A lone histidine, set among the mostly hydrophobic side chains of a helix, is the landmark of this site on a SPOR domain-containing protein from Cyanobacteriota. The binder is a nanobody (VHH) that covers this helix, the loop after it and the neighbouring strands.

The target sequence, which may be just one domain of the protein: MTYLEKLNPWCIVGLLPNMQNRIVARFRRRSDAEAHLQVLRRLIPSVSFRLIFDVQLGQQNLTA

The starting nanobody: QVQLVESGGGMVQPGGSLRLSCAASGFTFSGVDMSWVRRAPGKGPEWVSTIFQDPSVKSYADSVKGRFTISRDNAKNTLYLQMNSLKPEDTALYYCATVLHSYGKPGIHWGQGTQVTVSS

Predicted starting complex, target first:
């Protein structure tokens, strides 16, 4: 996971045909991700979009 | 200033081909997914295709699969739609569209559209 991905843990994932999942966008704040998700669903109705929190490195790393 | 300018539309006979272009400016083109949406006479907007930031990832409406190809050239800030085997049902005003944030709020941004007319 890159440094930029760690800074933006809220991910919108598109569920594409053939069972492939693609990260579409990443956000620092959940509220920004939720707003973006609503707009994406209006624009691209045939793709299922889900919001996930990517915790691979944990946002509680206080040693920074 | 965000601008999306579609071009390449025209009149063509059934079975013909057209290539649409969308010139983008005022935002980081490579950082967004890009879509084509069309609006036929008397109908609401219909999503056609999306190309993602990874340009190998593409999705198409069932009605255009196998006939249309979406592509992008990030060096030229340009989105394309190659339309083959055109049918009268493809007659519409075609828009390129994307989701952009303006002061923390997302919205769909559109161009003016380019007219495609498929008739005998």
């Amino acid at each position: 996971m890159t440094y930029l991905e760690k800074l933006n843990p809220w991910c919108i994932v598109g569920l594409l045909p053939n069972m492939q999942n693609r990260i579409v966008a990443r956000f620092r704040r959940r509220s920004d991700a939720e707003a973006h998700l609503q707009v994406l669903r209006r624009l691209i109705p045939s793709v299922s979009f889900r919001l996930i929190f990517d915790v691979q490195l944990g946002q509680q790393n206080l040693t920074a | 200033q965000v601008q999306l300018v579609e071009s390449g539309g025209g009149m063509v006979q059934p079975g013909g081909s057209l290539r649409l272009s969308c010139a983008a400016s005022g935002f980081t083109f490579s950082g967004v997914d890009m879509s084509w949406v069309r609006r036929a006479p008397g109908k609401g907007p219909e999503w056609v295709s999306t190309i993602f930031q990874d340009p190998s990832v593409k999705s198409y409406a069932d009605s255009v699969k196998g006939r249309f190809t979406i592509s992008r050239d990030n060096a030229k800030n340009t989105l394309y739609l190659q339309m083959n085997s055109l049918k009268p049902e493809d007659t519409a005003l075609y828009y390129c569209a994307t989701v952009l944030h303006s002061y923390g709020k997302p919205g769909i941004h559109w161009g003016q559209g380019t007219q495609v007319t498929v008739s005998s």

Every structure and binding outcome here comes from a computational prediction, and none is measured. Numbering runs sequentially along each chain, with no antibody scheme, and all substitutions are in the binder.

At the start, the binder's CDR3 lies on the helix. Its His101 hydrogen-bonds to the landmark, target His36, while its Val99, Pro106 and Ile108 together cover target Ala35, His36, Val39 and Leu43. In CDR2, Phe52 and Val57 rest against target Leu16, Arg22 and Val24, and binder Gln53 hydrogen-bonds to the backbone of that valine. Framework Trp47 lies along the target loop from Ile44 to Ser46.

The first mutant changes aspartate 33 to phenylalanine, valine 99 to tyrosine and histidine 101 to glutamine, and it ranks about level with the start. In CDR1, Phe33 reaches target Val24, Leu40 and Ile44. Binder Tyr99 takes over the hydrogen bond to target His36, and binder Gln101 bonds to the backbone of target Arg26. However, the pose shifts and binder Gln53 loses its hydrogen bond, so gains and losses may cancel. The starting design remains the current lead.

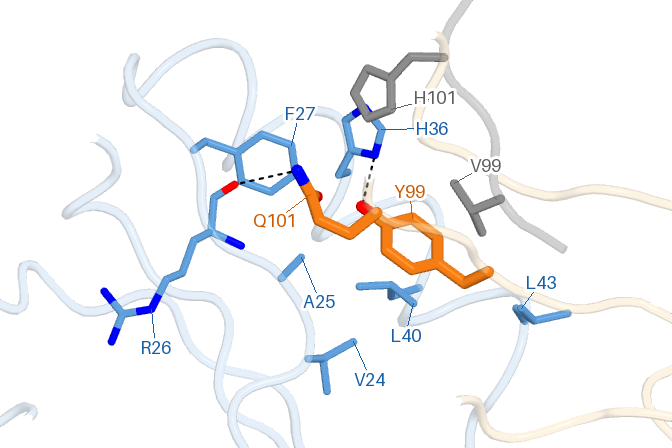
Valine 99 to tyrosine and histidine 101 to glutamine near target Val24, Arg26 and His36, with old side chains gray, new ones orange and target residues blue. These views use one predicted model apiece and draw its polar contacts as dashes; the text goes by what most predictions agree on, which may be fewer bonds.

With serine 35 to leucine, serine 59 to methionine and proline 106 to valine, predicted affinity is higher. In CDR2, Ser59 only grazes target Val47, whereas methionine lies across target Gly14, Leu16 and Val47. Binder Leu35 adds target Ile44 to its contact with Leu43, while binder Val106 gives up target His36. Burying more hydrophobic surface is a plausible reason for the gain, and all three substitutions go into the current lead.

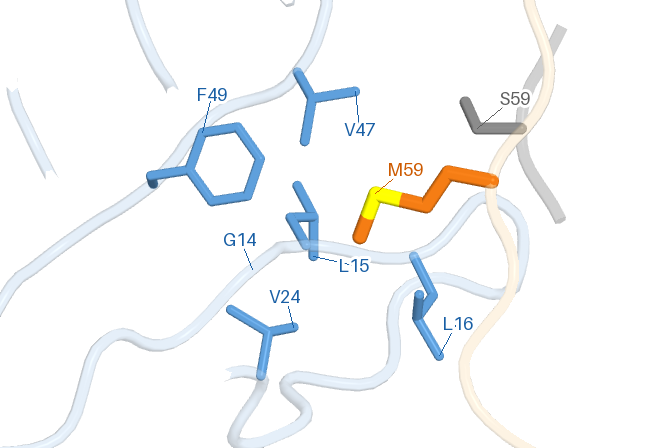
Serine 59 to methionine beside target Gly14, Leu16 and Val47.

Changing threonine 50 to glutamate, serine 56 to phenylalanine and valine 99 to tyrosine sends computed binding sharply down. No reliable pose emerges, so only the old contacts offer clues. Binder Thr50 sits against target Ile44, a poor neighbour for a carboxylate, and a phenylalanine side chain cannot replace the hydrogen bond from binder Ser56 to target Arg22.

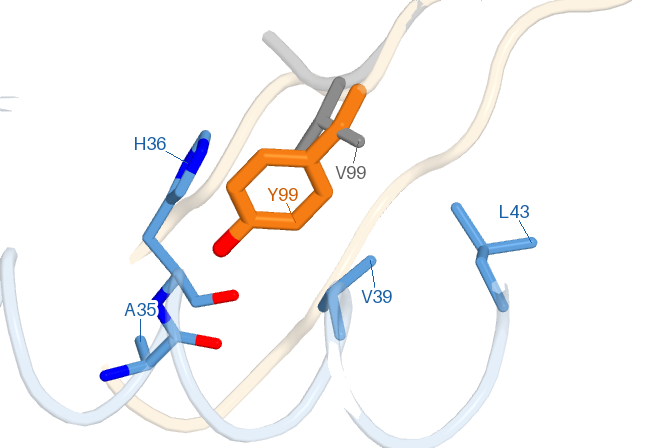
Valine 99 to tyrosine, laid onto the lead's pose, with target His36, Val39 and Leu43.

The next mutant combines aspartate 33 to leucine with two reversions, leucine 35 to serine and valine 106 to proline, and it ranks higher. Binder Asp33 makes little contact, but leucine fits into a hydrophobic patch of target Val24, Leu40, Ile44 and Phe49, between helix and strands. Binder Ser35 loses target Ile44, and binder Pro106 regains target His36. Replacing a charge beside that patch probably helps, although the reversions may contribute. This becomes the current lead, differing from the start by Leu33 and Met59.

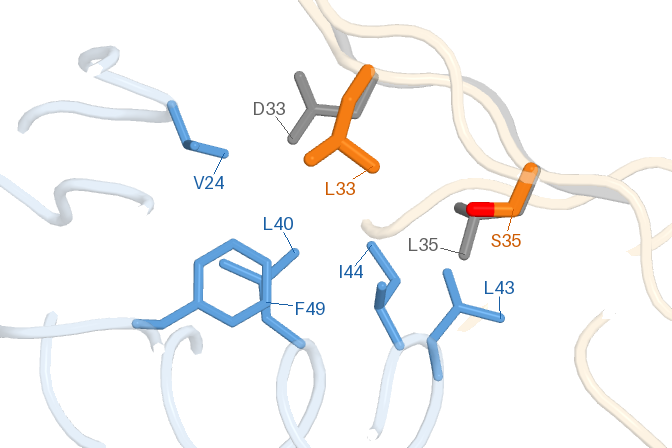
Aspartate 33 to leucine and leucine 35 to serine, with the old binder laid onto the new pose, among target Val24, Leu40, Leu43, Ile44 and Phe49.

Together, glutamine 53 to tyrosine, aspartate 54 to isoleucine and proline 106 to methionine are predicted to impair binding. CDR2 loses two polar links: Gln53's bond to the target Val24 backbone and Asp54's salt bridge with target Arg22. The pose moves, and binder Leu33 slips off target Val24 and Ile44. Binder Met106 keeps proline's partners, so the CDR2 losses look the likelier cause.

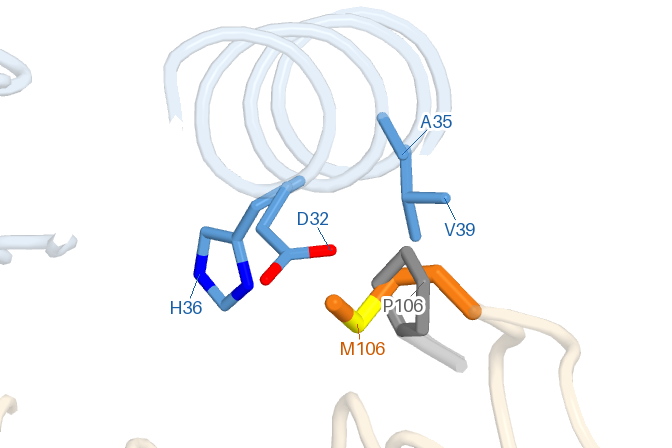
Proline 106 to methionine against target Ala35, His36 and Val39.

For glycine 31 to glutamine, threonine 98 to aspartate and proline 106 to leucine, predicted affinity is much lower. The local contacts hardly explain it, since binder positions 31 and 98 are marginal and Leu106 touches the same helix residues as proline. The effect may be indirect, as binder Leu33, Ser35 and His101 lose target Leu40, Leu43 and Phe27, respectively.

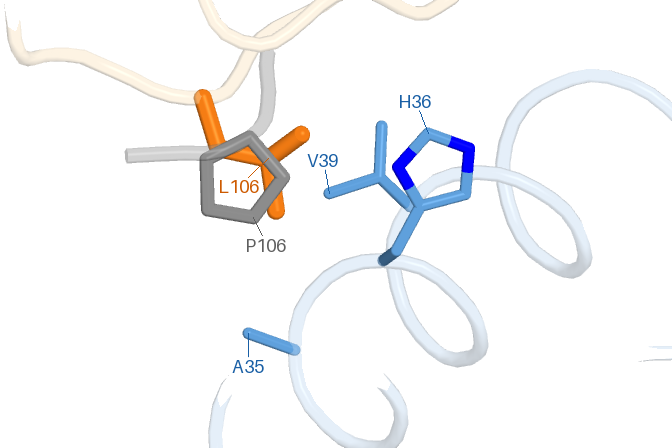
Proline 106 to leucine against target Ala35, His36 and Val39.

Threonine 50 to serine, valine 99 to isoleucine and proline 106 to alanine leave computed binding essentially unchanged. The binder's larger Ile99 extends to target Leu43, but its Ser50 nearly lets go of target Ile44 and its Ala106 keeps only target Ala35. These modest changes in packing seem to balance, and the current lead stays.

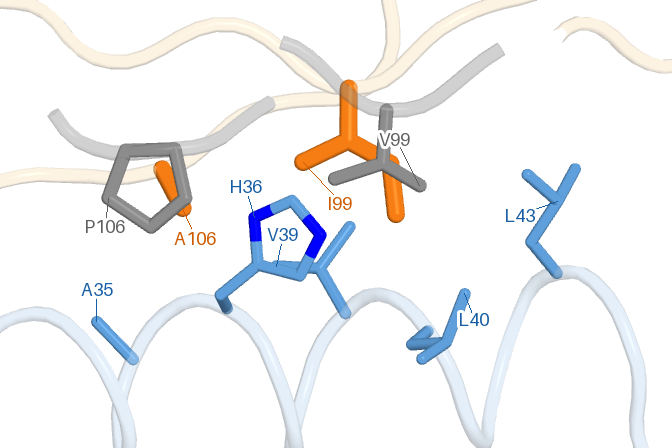
Valine 99 to isoleucine and proline 106 to alanine along target Ala35, His36, Val39, Leu40 and Leu43.

When methionine 59 to serine is combined with histidine 101 to glutamate and tyrosine 103 to histidine, computed binding goes up. In the lead, binder His101 rests on target Phe27 but no longer bonds to target His36. Glutamate keeps the Phe27 contact and restores the bond, a carboxylate being a good acceptor for an imidazole NH. That is the most visible explanation, though it is not tested alone. Binder position 59 gives up most of its contact with target Val47, and position 103 has no stable partner before or after. All three substitutions carry forward into the current lead.

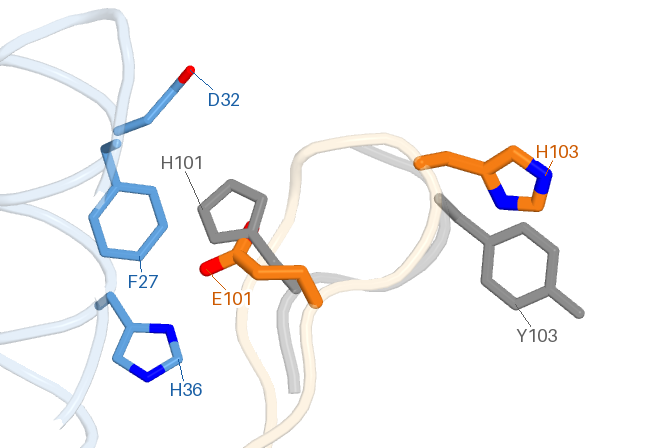
Histidine 101 to glutamate and tyrosine 103 to histidine, shown with target Phe27, Asp32 and His36.

A mutant carrying phenylalanine 52 to tyrosine, glutamine 53 to phenylalanine and glutamate 101 to methionine ranks far lower. It cannot be placed with confidence. The new side chains at binder positions 53 and 101 are unsuited to the hydrogen bonds with target Val24 and His36, which may loosen both CDR2 and CDR3.

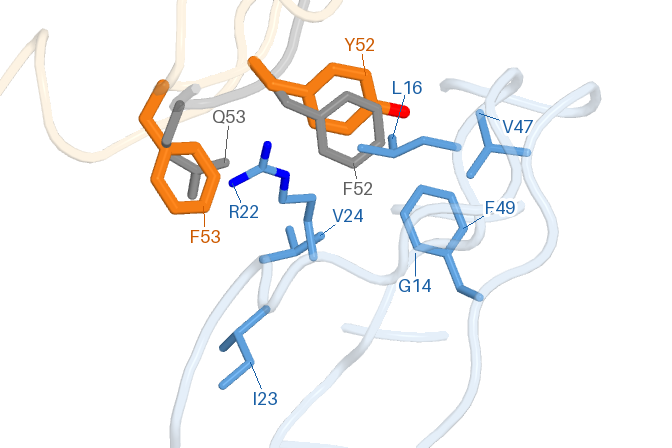
Phenylalanine 52 to tyrosine and glutamine 53 to phenylalanine near target Leu16, Arg22 and Val24.

Leucine 33 to glutamine, alanine 97 to aspartate and isoleucine 108 to tyrosine are predicted to impair binding severely. The pose is uncertain, but in the lead's geometry they would put an amide in the hydrophobic patch, a charge near target Leu43 and a bulky ring against target Val39 and Leu43. Any of these could be costly.

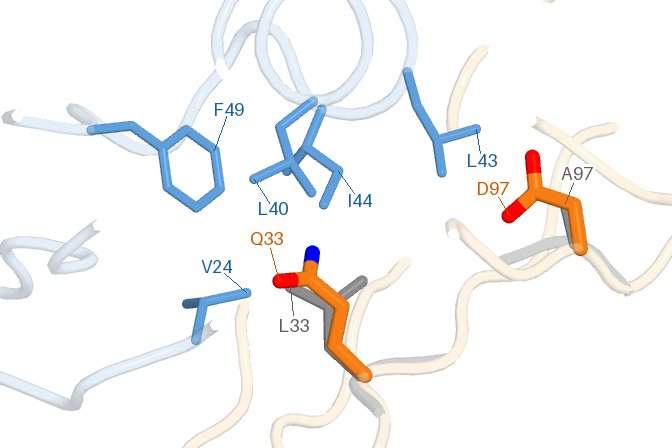
Leucine 33 to glutamine and alanine 97 to aspartate, laid onto the lead's pose, with target Val24, Leu40, Leu43 and Ile44.

Combining leucine 33 to glutamine with valine 57 to methionine and serine 59 to arginine makes predicted affinity far lower, with no trustworthy pose. Sharing Gln33 with the previous mutant casts suspicion on the loss of binder Leu33. Still, binder Met57 could crowd target Leu16 and Arg22, and binder Arg59 would bring a charge near target Leu16 and Val47.

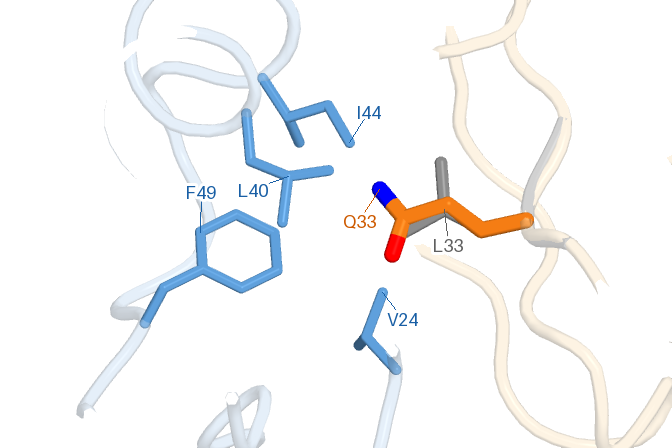
Leucine 33 to glutamine, laid onto the lead's pose, among target Val24, Leu40, Ile44 and Phe49.

After glycine 104 to arginine, proline 106 to glutamate and isoleucine 108 to valine, computed binding goes down steeply. Binder Glu106 only brushes target Val39, where proline also covers Ala35 and His36, and the shorter binder Val108 falls short of target Leu43. The binder's Glu101 loses its hydrogen bond, and its Arg104 finds no lasting partner. CDR3 appears to lose much of its hold on the helix.

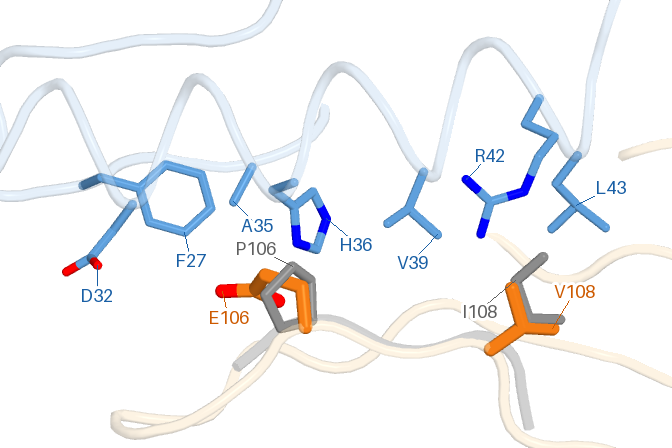
Proline 106 to glutamate and isoleucine 108 to valine along target Ala35, His36, Val39 and Leu43.

The mutant with leucine 33 to isoleucine, threonine 50 to leucine and alanine 97 to leucine ranks much lower and yields no dependable pose. All three new side chains are hydrophobic, so the trouble may be shape. Isoleucine branches closer to the backbone, and the two larger residues could overfill the space around target Leu43 and Ile44.

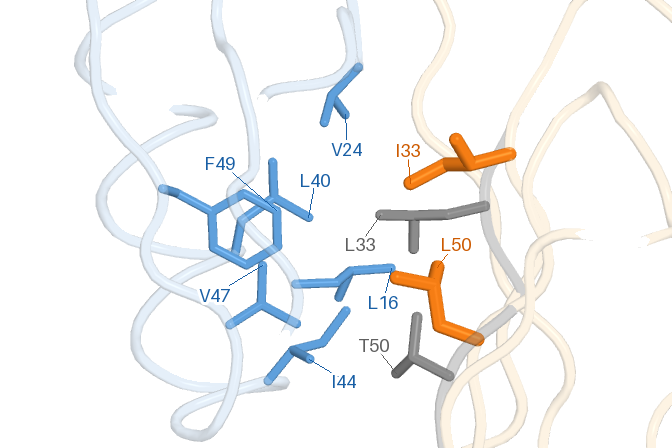
Leucine 33 to isoleucine and threonine 50 to leucine near target Val24, Leu40, Ile44 and Phe49.

With glutamine 53 to methionine, valine 99 to threonine and isoleucine 108 to phenylalanine, predicted affinity is far lower and the pose is unresolved. Judging from the lead, methionine forfeits the bond to the target Val24 backbone, threonine brings a hydroxyl near target Val39 and Leu40, and phenylalanine may be too large beside target Leu43.

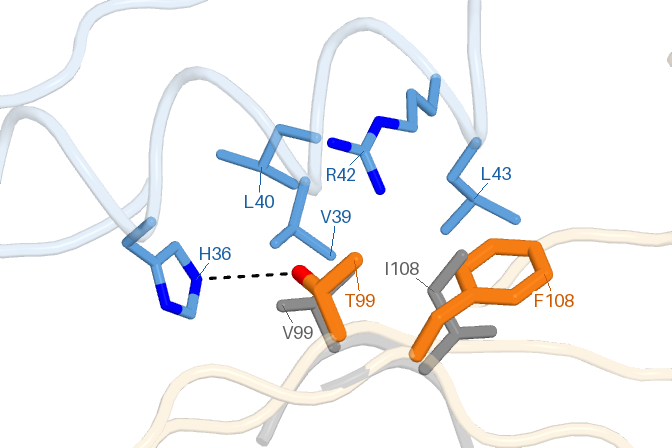
Valine 99 to threonine and isoleucine 108 to phenylalanine with target His36, Val39, Leu40 and Leu43.

Phenylalanine 52 to tyrosine, glycine 104 to tyrosine and proline 106 to alanine bring computed binding down. Binder Tyr52 keeps target Leu16 and Val24 but drops Arg22, binder Ala106 loses target Ala35, and binder Tyr104 makes no consistent contact. Since Ala106 also appears in a mutant that ranks level with its lead, the tyrosines may matter more here.

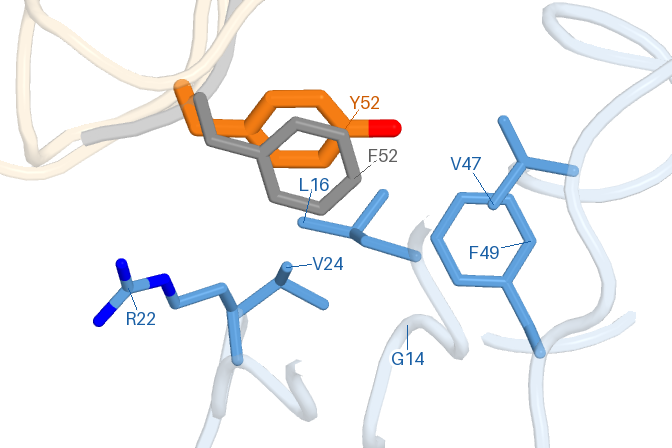
Phenylalanine 52 to tyrosine beside target Leu16, Arg22 and Val24.

The combination of valine 57 to leucine, proline 106 to serine and glycine 107 to tyrosine ranks lower. Binder positions 57 and 107 keep their contacts. Binder Ser106 now hydrogen-bonds to target His36, while binder Glu101 loses that bond and sits close to target Asp32. Repulsion between the two carboxylates may outweigh what serine adds.

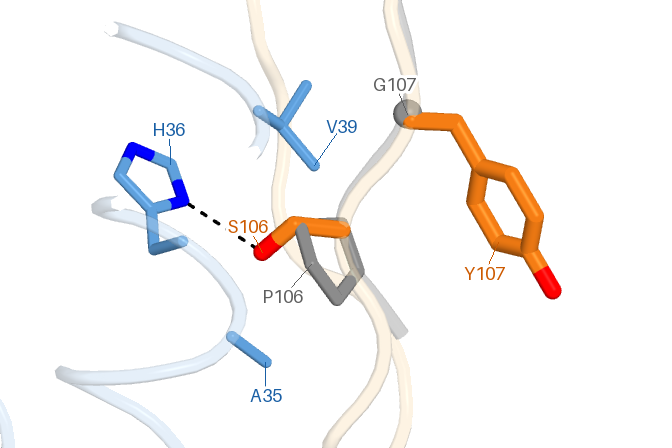
Proline 106 to serine and glycine 107 to tyrosine near target Ala35, His36 and Val39.

Changing glutamine 53 to proline, glutamate 101 to tyrosine and glycine 107 to glutamate is predicted to impair binding greatly. Binder Pro53 loses the bond to target Val24, binder Tyr101 bonds to target Asp32 in place of His36, and binder Glu107 stays peripheral. Binder Leu33 also leaves target Leu40 and Ile44, suggesting that the polar links help keep it seated.

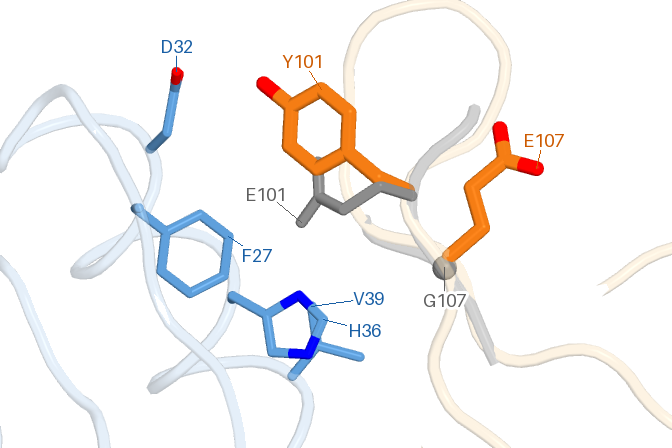
Glutamate 101 to tyrosine and glycine 107 to glutamate with target Phe27, Asp32, His36 and Val39.

The best design overall is the current lead, whose net substitutions are aspartate 33 to leucine, histidine 101 to glutamate and tyrosine 103 to histidine. It ranks far higher than the start, and its interface is predicted with moderate confidence.

Its sequence: QVQLVESGGGMVQPGGSLRLSCAASGFTFSGVLMSWVRRAPGKGPEWVSTIFQDPSVKSYADSVKGRFTISRDNAKNTLYLQMNSLKPEDTALYYCATVLESHGKPGIHWGQGTQVTVSS

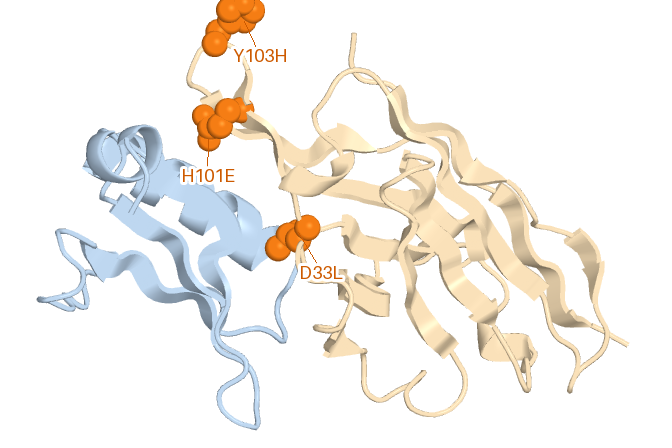
The whole final complex, with the target pale blue, the binder pale orange and side chains that differ from the start as orange spheres.

For this target, the predictions favor closely fitted hydrophobic packing with a few polar links, although the substitutions come in threes and each preference is an inference. Binder position 33 does best with leucine in the patch of target Val24, Leu40, Ile44 and Phe49. The helix suits compact nonpolar side chains such as binder Val99, Pro106 and Ile108, with some room for isoleucine at 99 and valine or alanine at 106. Binder Phe52 and Val57 cover the region around target Leu16 and Arg22, while binder Trp47 and Thr50 flank target Ile44.

The favored polar links are binder Gln53 to the target Val24 backbone, binder Asp54 to target Arg22, and binder Glu101 to target His36, clear of target Asp32. The predictions argue against trading those links for hydrophobic bulk, putting glutamine at binder position 33, placing acidic residues at 50, 97, 98 or 106, or fitting an aromatic ring at 108.